Scientist: The target is a BrxA/BrxB family bacilliredoxin from the Bacteroidota/Chlorobiota group.

Target sequence: MQFGFGIGPDTSWMREELTQFGVEELKTPEDVDRAMKEYKGTMLMAINSVCGCAAGNARPGLGIALENSEAKPDHMVTVFAGQDKEATAHARAYFSEYPPSSPAFAYFVDGEIKAMIPRHRIEGRTSEDVANDLKMVFEAFGKEKEQK

Starting nanobody, numbered sequentially along the chain: QVQLVESGGGLVQAGGSLRLSCAASGNISKLILVGWYRQTPGSQRELVATILLINGKPAGNTNYVDSVKGRFTISGDNAKNTVYLQMSSLKPEDTAVYYCNLDRLRPSPGEEYEYWGQGTQVTVSS

In silico complex, binder last:
């Protein structure tokens, strides 16, 4: 029971809940730079967290949105707040005008942030509510990438 | 700051209609997500419908909870800074306090993210 004093709990299942959807983990600043600079089109970044609202709402909400939306992002990536700290801080530097928030979703078109779904829209809501928000963002900005 | 004022609630017989209005005072430019929620005593607020707006204009599809699909329509009027919920074919289970919520998805420095109205009562008699 006292296994791992000074060692955090195993978070692998929290990562797998996203990677099962094809979400790519960005574990280093270099991973973040590659995604931000090279992934063209639409990109969703999930800011993952160990908290209960990430487990109950954010990660399941993404699953529901992907199952029910025709306008999926071209790329899906994640940084794990509190676990992959350097990667998370590096990603946040790309959209520093937004207050830090986790769990959260950031949505980009051609490297430019278009929307942030922050913690307060995840905590105290349902996974279906989160999915609706994501679906609306996917659909609104999926068409924008086809505009000049 | 933004203030939200709901109106249009009241008592209506089952099968009837009501139109709720949520008027926003203040700057609602940029990307906002506006929703109607409802709450009965002893329960959490439940999502009813949402609409995504860019500078007051619809930017994507609307979304509805399953229990109101085909009966309720959310819409916006950017000239009046107002979002509507047209409720038709009302049922006693639609009885609740209805709240308007506005959330900025791209706040500028110093802006708050989220605003709630004070609610308007809808009562559907059987």
């Amino acid at each position: 029971m006292q296994f791992g004093f000074g060692i955090g709990p195993d978070t692998s299942w929290m990562r797998e809940e996203l990677t099962q959807f094809g979400v790519e983990e960005l574990k280093t600043p270099e991973d973040v730079d590659r995604a931000m600079k090279e992934y063209k089109g639409t990109m969703l970044m999930a800011i993952n967290s160990v908290c209960g609202c990430a487990a109950g709402n954010a990660r399941p909400g993404l699953g529901i949105a992907l199952e029910n939306s025709e306008a999926k992002p071209d790329h899906m990536v994640t940084v794990f707040a509190g676990q992959d700290k350097e990667a998370t801080a590096h990603a946040r530097a790309y959209f520093s005008e937004y207050p830090p928030s986790s769990p959260a979703f950031a949505y980009f078109v051609d490297g430019e942030i278009k929307a942030m779904i922050p913690r307060h829209r995840i905590e105290g809501r349902t996974s279906e509510d989160v999915a609706n928000d994501l679906k609306m963002v996917f659909e609104a900005f999926g068409k924008e990438k086809e505009q000049k | 700051q933004v203030q939200l004022v709901e109106s249009g609630g009241g008592l209506v017989q089952a099968g009837g209609s009501l139109r709720l209005s949520c008027a926003a005072s203040g700057n609602i430019s940029k990307l906002i997500l506006v929703g109607w929620y409802r709450q009965t005593p002893g329960s959490q607020r439940e999502l009813v419908a949402t609409i995504l707006l860019i500078n007051g204009k619809p930017a994507g599809n609307t979304n509805y909870v399953d229990s109101v699909k085909g009966r309720f329509t959310i819409s916006g009027d950017n000239a009046k800074n107002t979002v509507y919920l047209q409720m038709s074919s009302l049922k006693p289970e639609d009885t609740a306090v209805y709240y308007c919520n506005l959330d900025r998805l791209r706040p500028s420095p110093g802006e708050e993210y989220e605003y709630w109205g004070q609610g308007t009562q809808v009562t559907v008699s059987s």

Colleague: Every structure and outcome here is a computed prediction, not a laboratory measurement.

Scientist: How would you categorise the first trial, I51R+L105S?

Colleague: Predicted to be affinity-reducing, so the start remains the running best. Binder I51 in CDR2 only grazes target M136, while L105 in CDR3 makes a backbone hydrogen bond with target M116. The variant has no reliable placement on the target. Serine could make the same backbone bond, so the cause may be the lost leucine side chain or the new charge at 51.

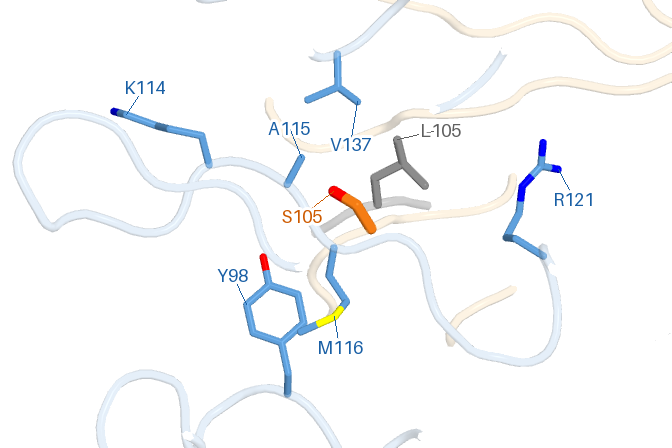
L105S near target A115 and M116, with the old side chain gray, the new one orange and target residues blue. These views use one predicted model apiece and draw its polar contacts as dashes; only those that persist from model to model count as bonds in the text.

Scientist: What is the binding consequence of L33Y+D103L+L105Y+Y113S?

Colleague: Reduced binding is predicted, with no dependable pose. Binder L33 in CDR1 normally rests against target R121 and M136. In CDR3, D103 hydrogen-bonds to target H120 and forms a salt bridge with R121, and Y113 lies against target P99, P118 and H120. Leucine cannot replace the aspartate's polar bonds, but any of these changes could contribute.

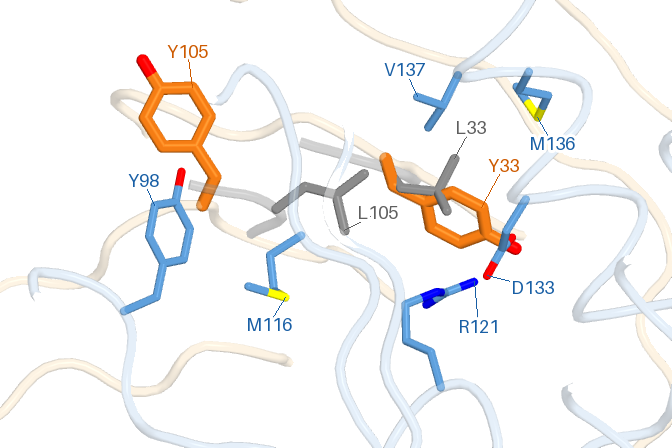
L105Y and L33Y laid onto the earlier pose, near target Y98, M116, R121 and M136.

Scientist: How does Y113D alone alter recognition?

Colleague: Predicted recognition worsens, and the binder no longer docks convincingly. The tyrosine ring covers target P99, P118 and H120. Aspartate is probably too short and too polar for that proline-rich surface.

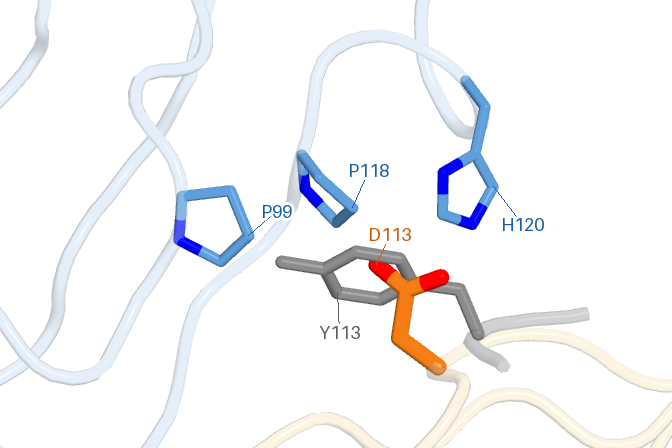
Y113D beside target P99, P118 and H120.

Scientist: Which category does I32A+L33F+R106H+S108R fall into?

Colleague: Affinity-enhancing in the prediction, and it becomes the running best. Binder F33 keeps leucine's contacts with target R121 and M136 and also reaches D133. In CDR3, H106 lies against target Y98 and K114 as arginine did, but adds a hydrogen bond to Y98. Binder positions 32 and 108 make no consistent contact before or after, and binder E114 loses its salt bridge to target R125. The larger ring and new bond may help, though neither is isolated.

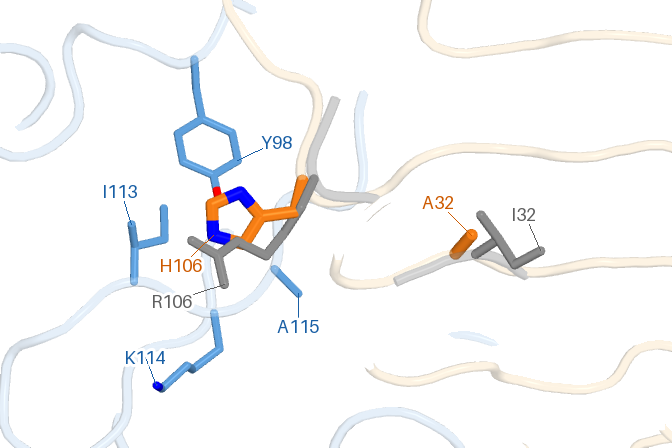
R106H and I32A, with target Y98, I113, K114 and A115.

Scientist: Summarise what F33R does to binding.

Colleague: Predicted binding is greatly reduced, and no credible pose remains. Arginine could in principle pair with target D133, but it would also bring positive charge beside R121 and replace the ring against M136. The site seems to prefer a nonpolar side chain.

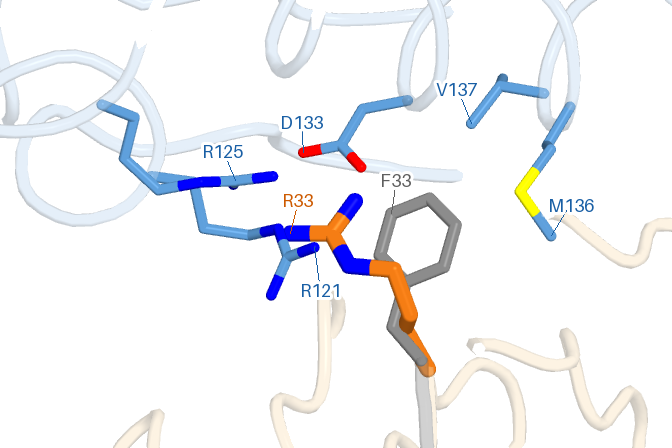
F33R laid onto the earlier pose, near target R121, D133 and M136.

Scientist: What happens to recognition with N101D+Y113M?

Colleague: Predicted recognition is about the same, so neither change is kept. Binder 101 in CDR3 just brushes target R121 as either asparagine or aspartate. M113 holds on to target P118 but lets go of P99 and H120. Given the aspartate result at 113, nonpolar bulk may be what matters there.

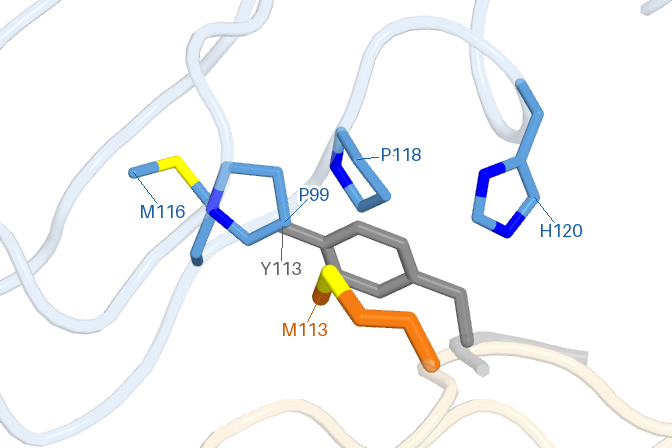
Y113M near target P99, P118 and H120.

Scientist: How do you categorise A59T+D103E+Y113E+E114G?

Colleague: Strongly affinity-reducing, by prediction, with no trustworthy placement. Binder A59 in CDR2 has no lasting contact to lose, and E114 only skims target H120. Likelier causes are the charge at 113, echoing Y113D, or the longer acid at 103, which may misalign the bonds to target H120 and R121.

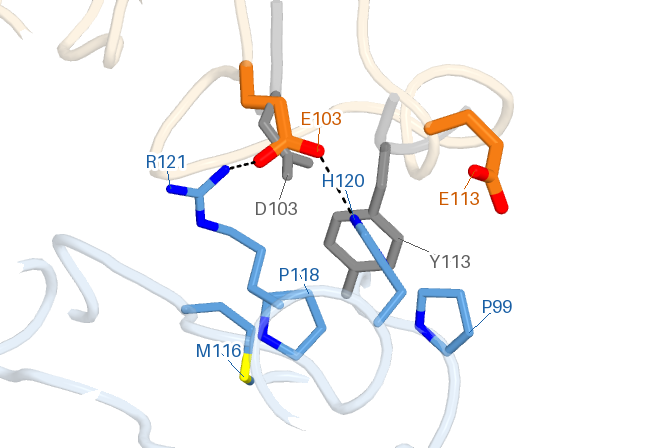
D103E and Y113E near target P99, P118, H120 and R121.

Scientist: What is the consequence of I54R+E114T?

Colleague: Enhanced binding is predicted, and this is the new running best. Binder I54 in CDR2 hardly reaches target A140 and F141. Arginine hydrogen-bonds to the A140 backbone, lies against F141 and forms a salt bridge with E144, so its long stem and charged tip both suit this helix. Binder T114 settles against target H120, while H106 loses touch with target K114. R54 looks like the main contributor, but the changes arrive together.

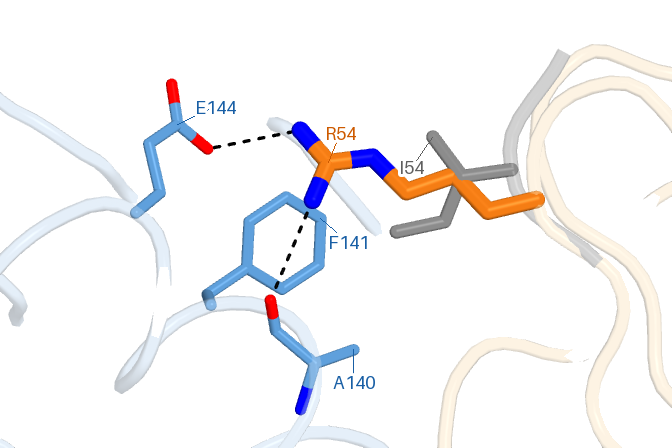
I54R beside target A140, F141 and E144.

Scientist: How does H106M alter recognition?

Colleague: Predicted recognition worsens. Methionine touches target Y98 and K114 but cannot make histidine's hydrogen bond to Y98, which suggests that bond is valuable. Elsewhere, target R125 gains a hydrogen bond from binder Y37 and a salt bridge with D103, yet these do not compensate.

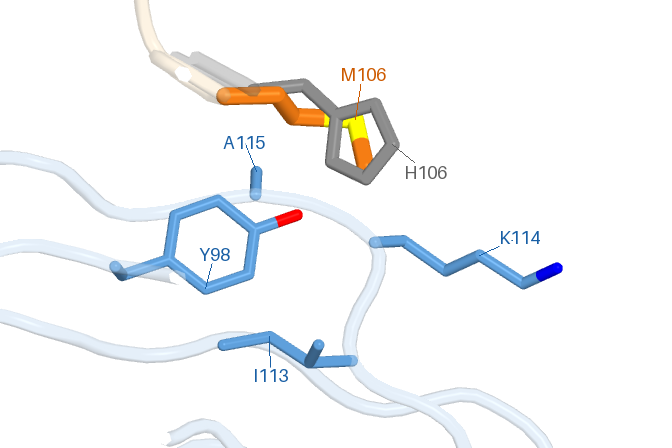
H106M near target Y98 and K114.

Scientist: Categorise F33L+R54I+H106R+T114E.

Colleague: Predicted to be strongly affinity-reducing. All of these restore starting residues. Binder L33 touches the same target residues as phenylalanine, and E114 stays against target H120. I54 gives up the links to target F141 and E144 and the bond to A140. R106 trades the Y98 hydrogen bond for contact with target K114, a salt bridge with E112 and a bond to the I113 backbone. The losses at 54 and 106 plausibly outweigh those gains.

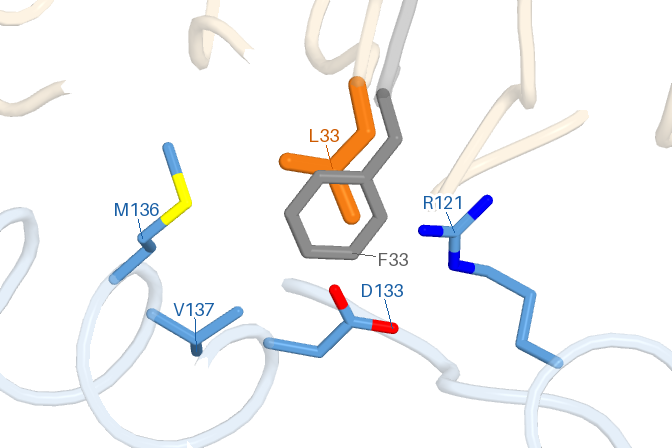
F33L near target R121, D133 and M136.

Scientist: What does F33K+L52Y mean for binding?

Colleague: Sharply reduced binding is expected, and the binder finds no settled position. Binder F33 and the CDR2 residue L52 both rest on target M136. Lysine brings charge to that patch, as arginine did, and tyrosine may crowd it.

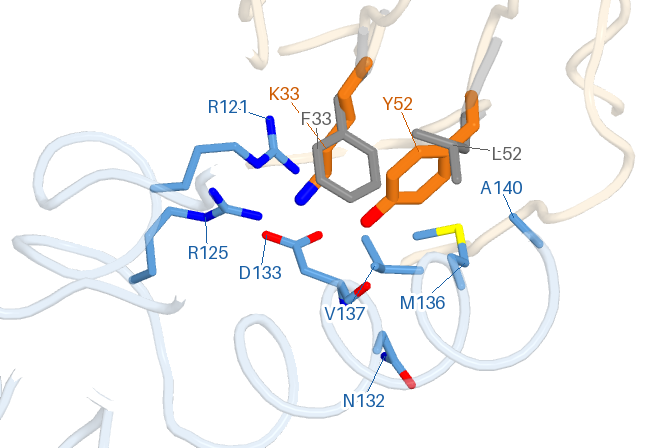
L52Y and F33K laid onto the earlier pose, around target R121, D133 and M136.

Scientist: And recognition with Y113F?

Colleague: Essentially unchanged in the prediction, so tyrosine stays. In the running best, it hydrogen-bonds to the target P99 backbone and touches P99, M116 and P118. Phenylalanine lacks that bond and sits against target Y98, P99 and H120. The hydroxyl appears dispensable.

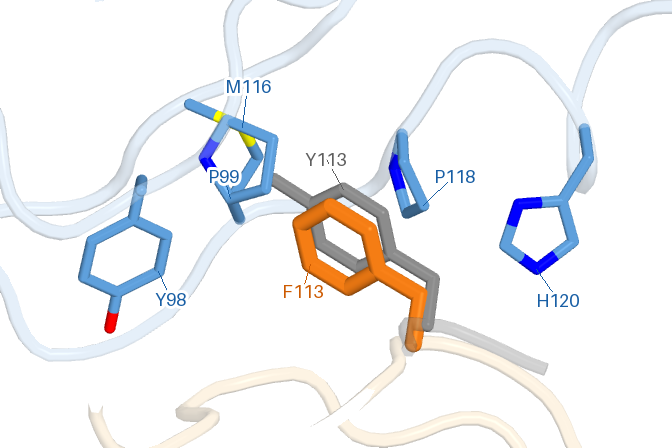
Y113F among target Y98, P99, M116, P118 and H120.

Scientist: Where does F33E+N101E fall?

Colleague: Strongly affinity-reducing, as modelled, with no convincing pose. Binder N101 has only a glancing contact with target R121. Although either glutamate might pair with that arginine, E33 removes the ring from target M136 and puts an acid near D133. That fits a dislike of charge at 33, though E101 may share the blame.

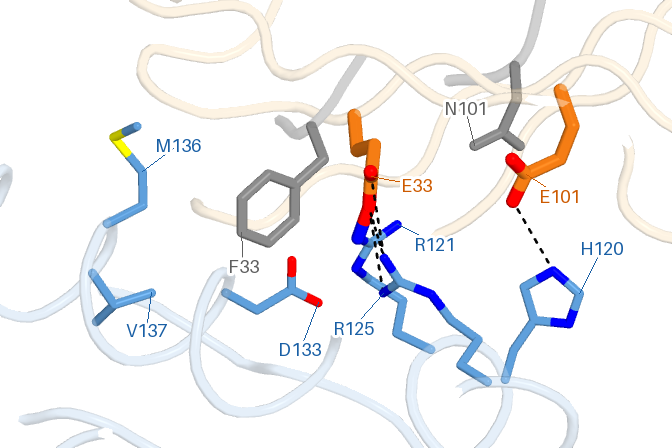
F33E and N101E near target R121, D133 and M136.

Scientist: Summarise the effect of L31V.

Colleague: Enhanced binding is predicted, and it becomes the running best. Binder L31 in CDR1 touches target A115 and F141, whereas valine keeps only A115. The contacts do not explain the gain; perhaps the smaller side chain fits more comfortably.

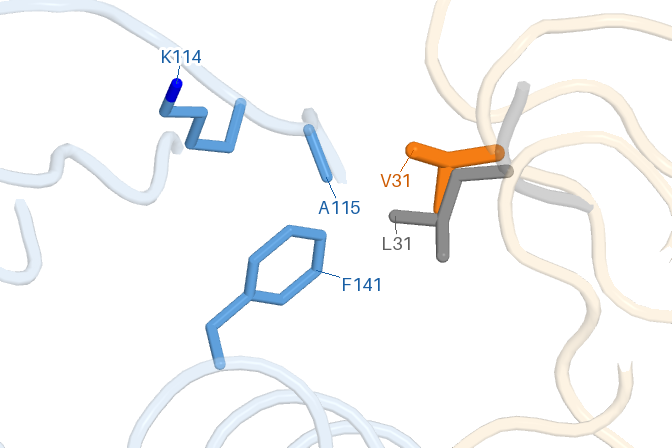
L31V near target A115 and F141.

Scientist: How does I51M+N101D+D103E+Y113S affect recognition?

Colleague: Predicted recognition becomes much worse, without a reliable pose. Binder I51 and N101 are marginal contacts, and N101D was tolerated alongside Y113M. Suspicion falls on lengthening D103, which bonds to target H120 and R121, and on stripping the 113 ring from target P99, P118 and H120.

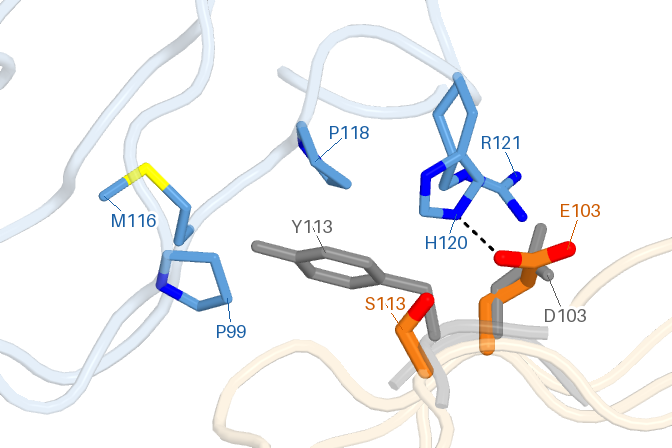
Y113S and D103E near target P99, P118, H120 and R121.

Scientist: How would you categorise V31F+L52F+N101F+D103H?

Colleague: Predicted to be strongly affinity-reducing, with no credible docking. Large rings replace binder V31 at target A115, L52 at M136 and N101 near R121, and may crowd those sites. Histidine at 103 also removes the negative charge that pairs with target R121. The effects cannot be separated.

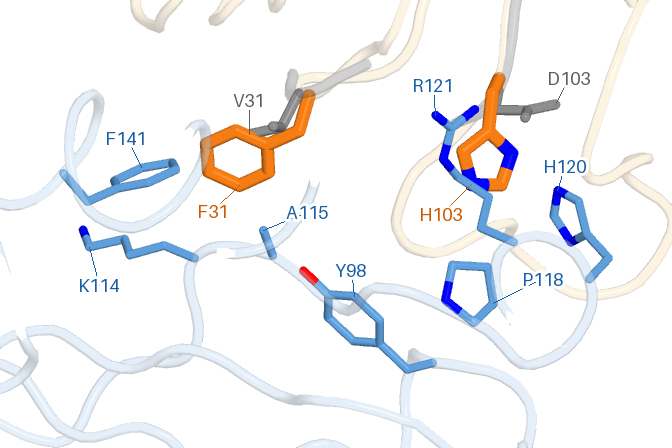
D103H and V31F laid onto the earlier pose, near target A115, H120, R121 and F141.

Scientist: Which design is best overall?

Colleague: The one carrying L31V+I32A+L33F+I54R+R106H+S108R+E114T. It is predicted to bind far better than the start, with a confidently modelled interface.

Final sequence: QVQLVESGGGLVQAGGSLRLSCAASGNISKVAFVGWYRQTPGSQRELVATILLRNGKPAGNTNYVDSVKGRFTISGDNAKNTVYLQMSSLKPEDTAVYYCNLDRLHPRPGEEYTYWGQGTQVTVSS

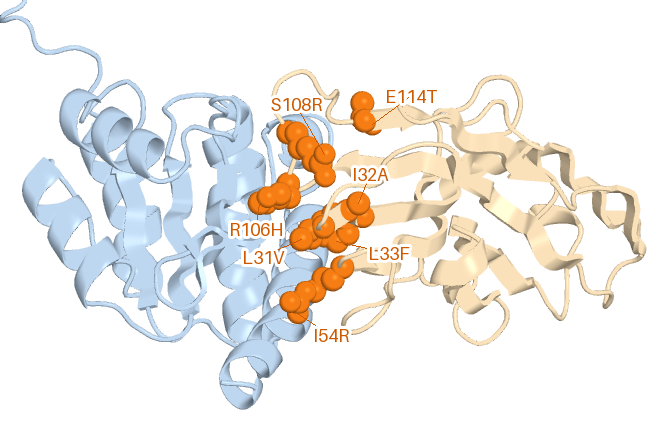
The final complex, with the target pale blue, the binder pale orange and side chains that differ from the start as orange spheres.

Scientist: So what does this target want from a binder?

Colleague: The predictions favor nonpolar cover for the target's helical M136, supplied by binder F33, T50 and L52, and a compact valine at 31 against the strand residue A115. They also favor well-placed polar partners: binder D103 for target H120 and R121, H106 for Y98, and R54 for the A140 backbone and E144. Binder L105 pairs its backbone with target M116, while position 113 suits a bulky, largely nonpolar side chain over the target's prolines, with tyrosine, phenylalanine and probably methionine all serving. Binder P107, T114 and the framework residues N61 and N63 add supporting contacts.

The predictions argue against charge at 33, small polar or acidic residues at 113, and giving up the hydrogen bond at 106. Replacing D103 or L105, or putting a ring at 52, also looks unfavorable, though those changes only appear in combination with others.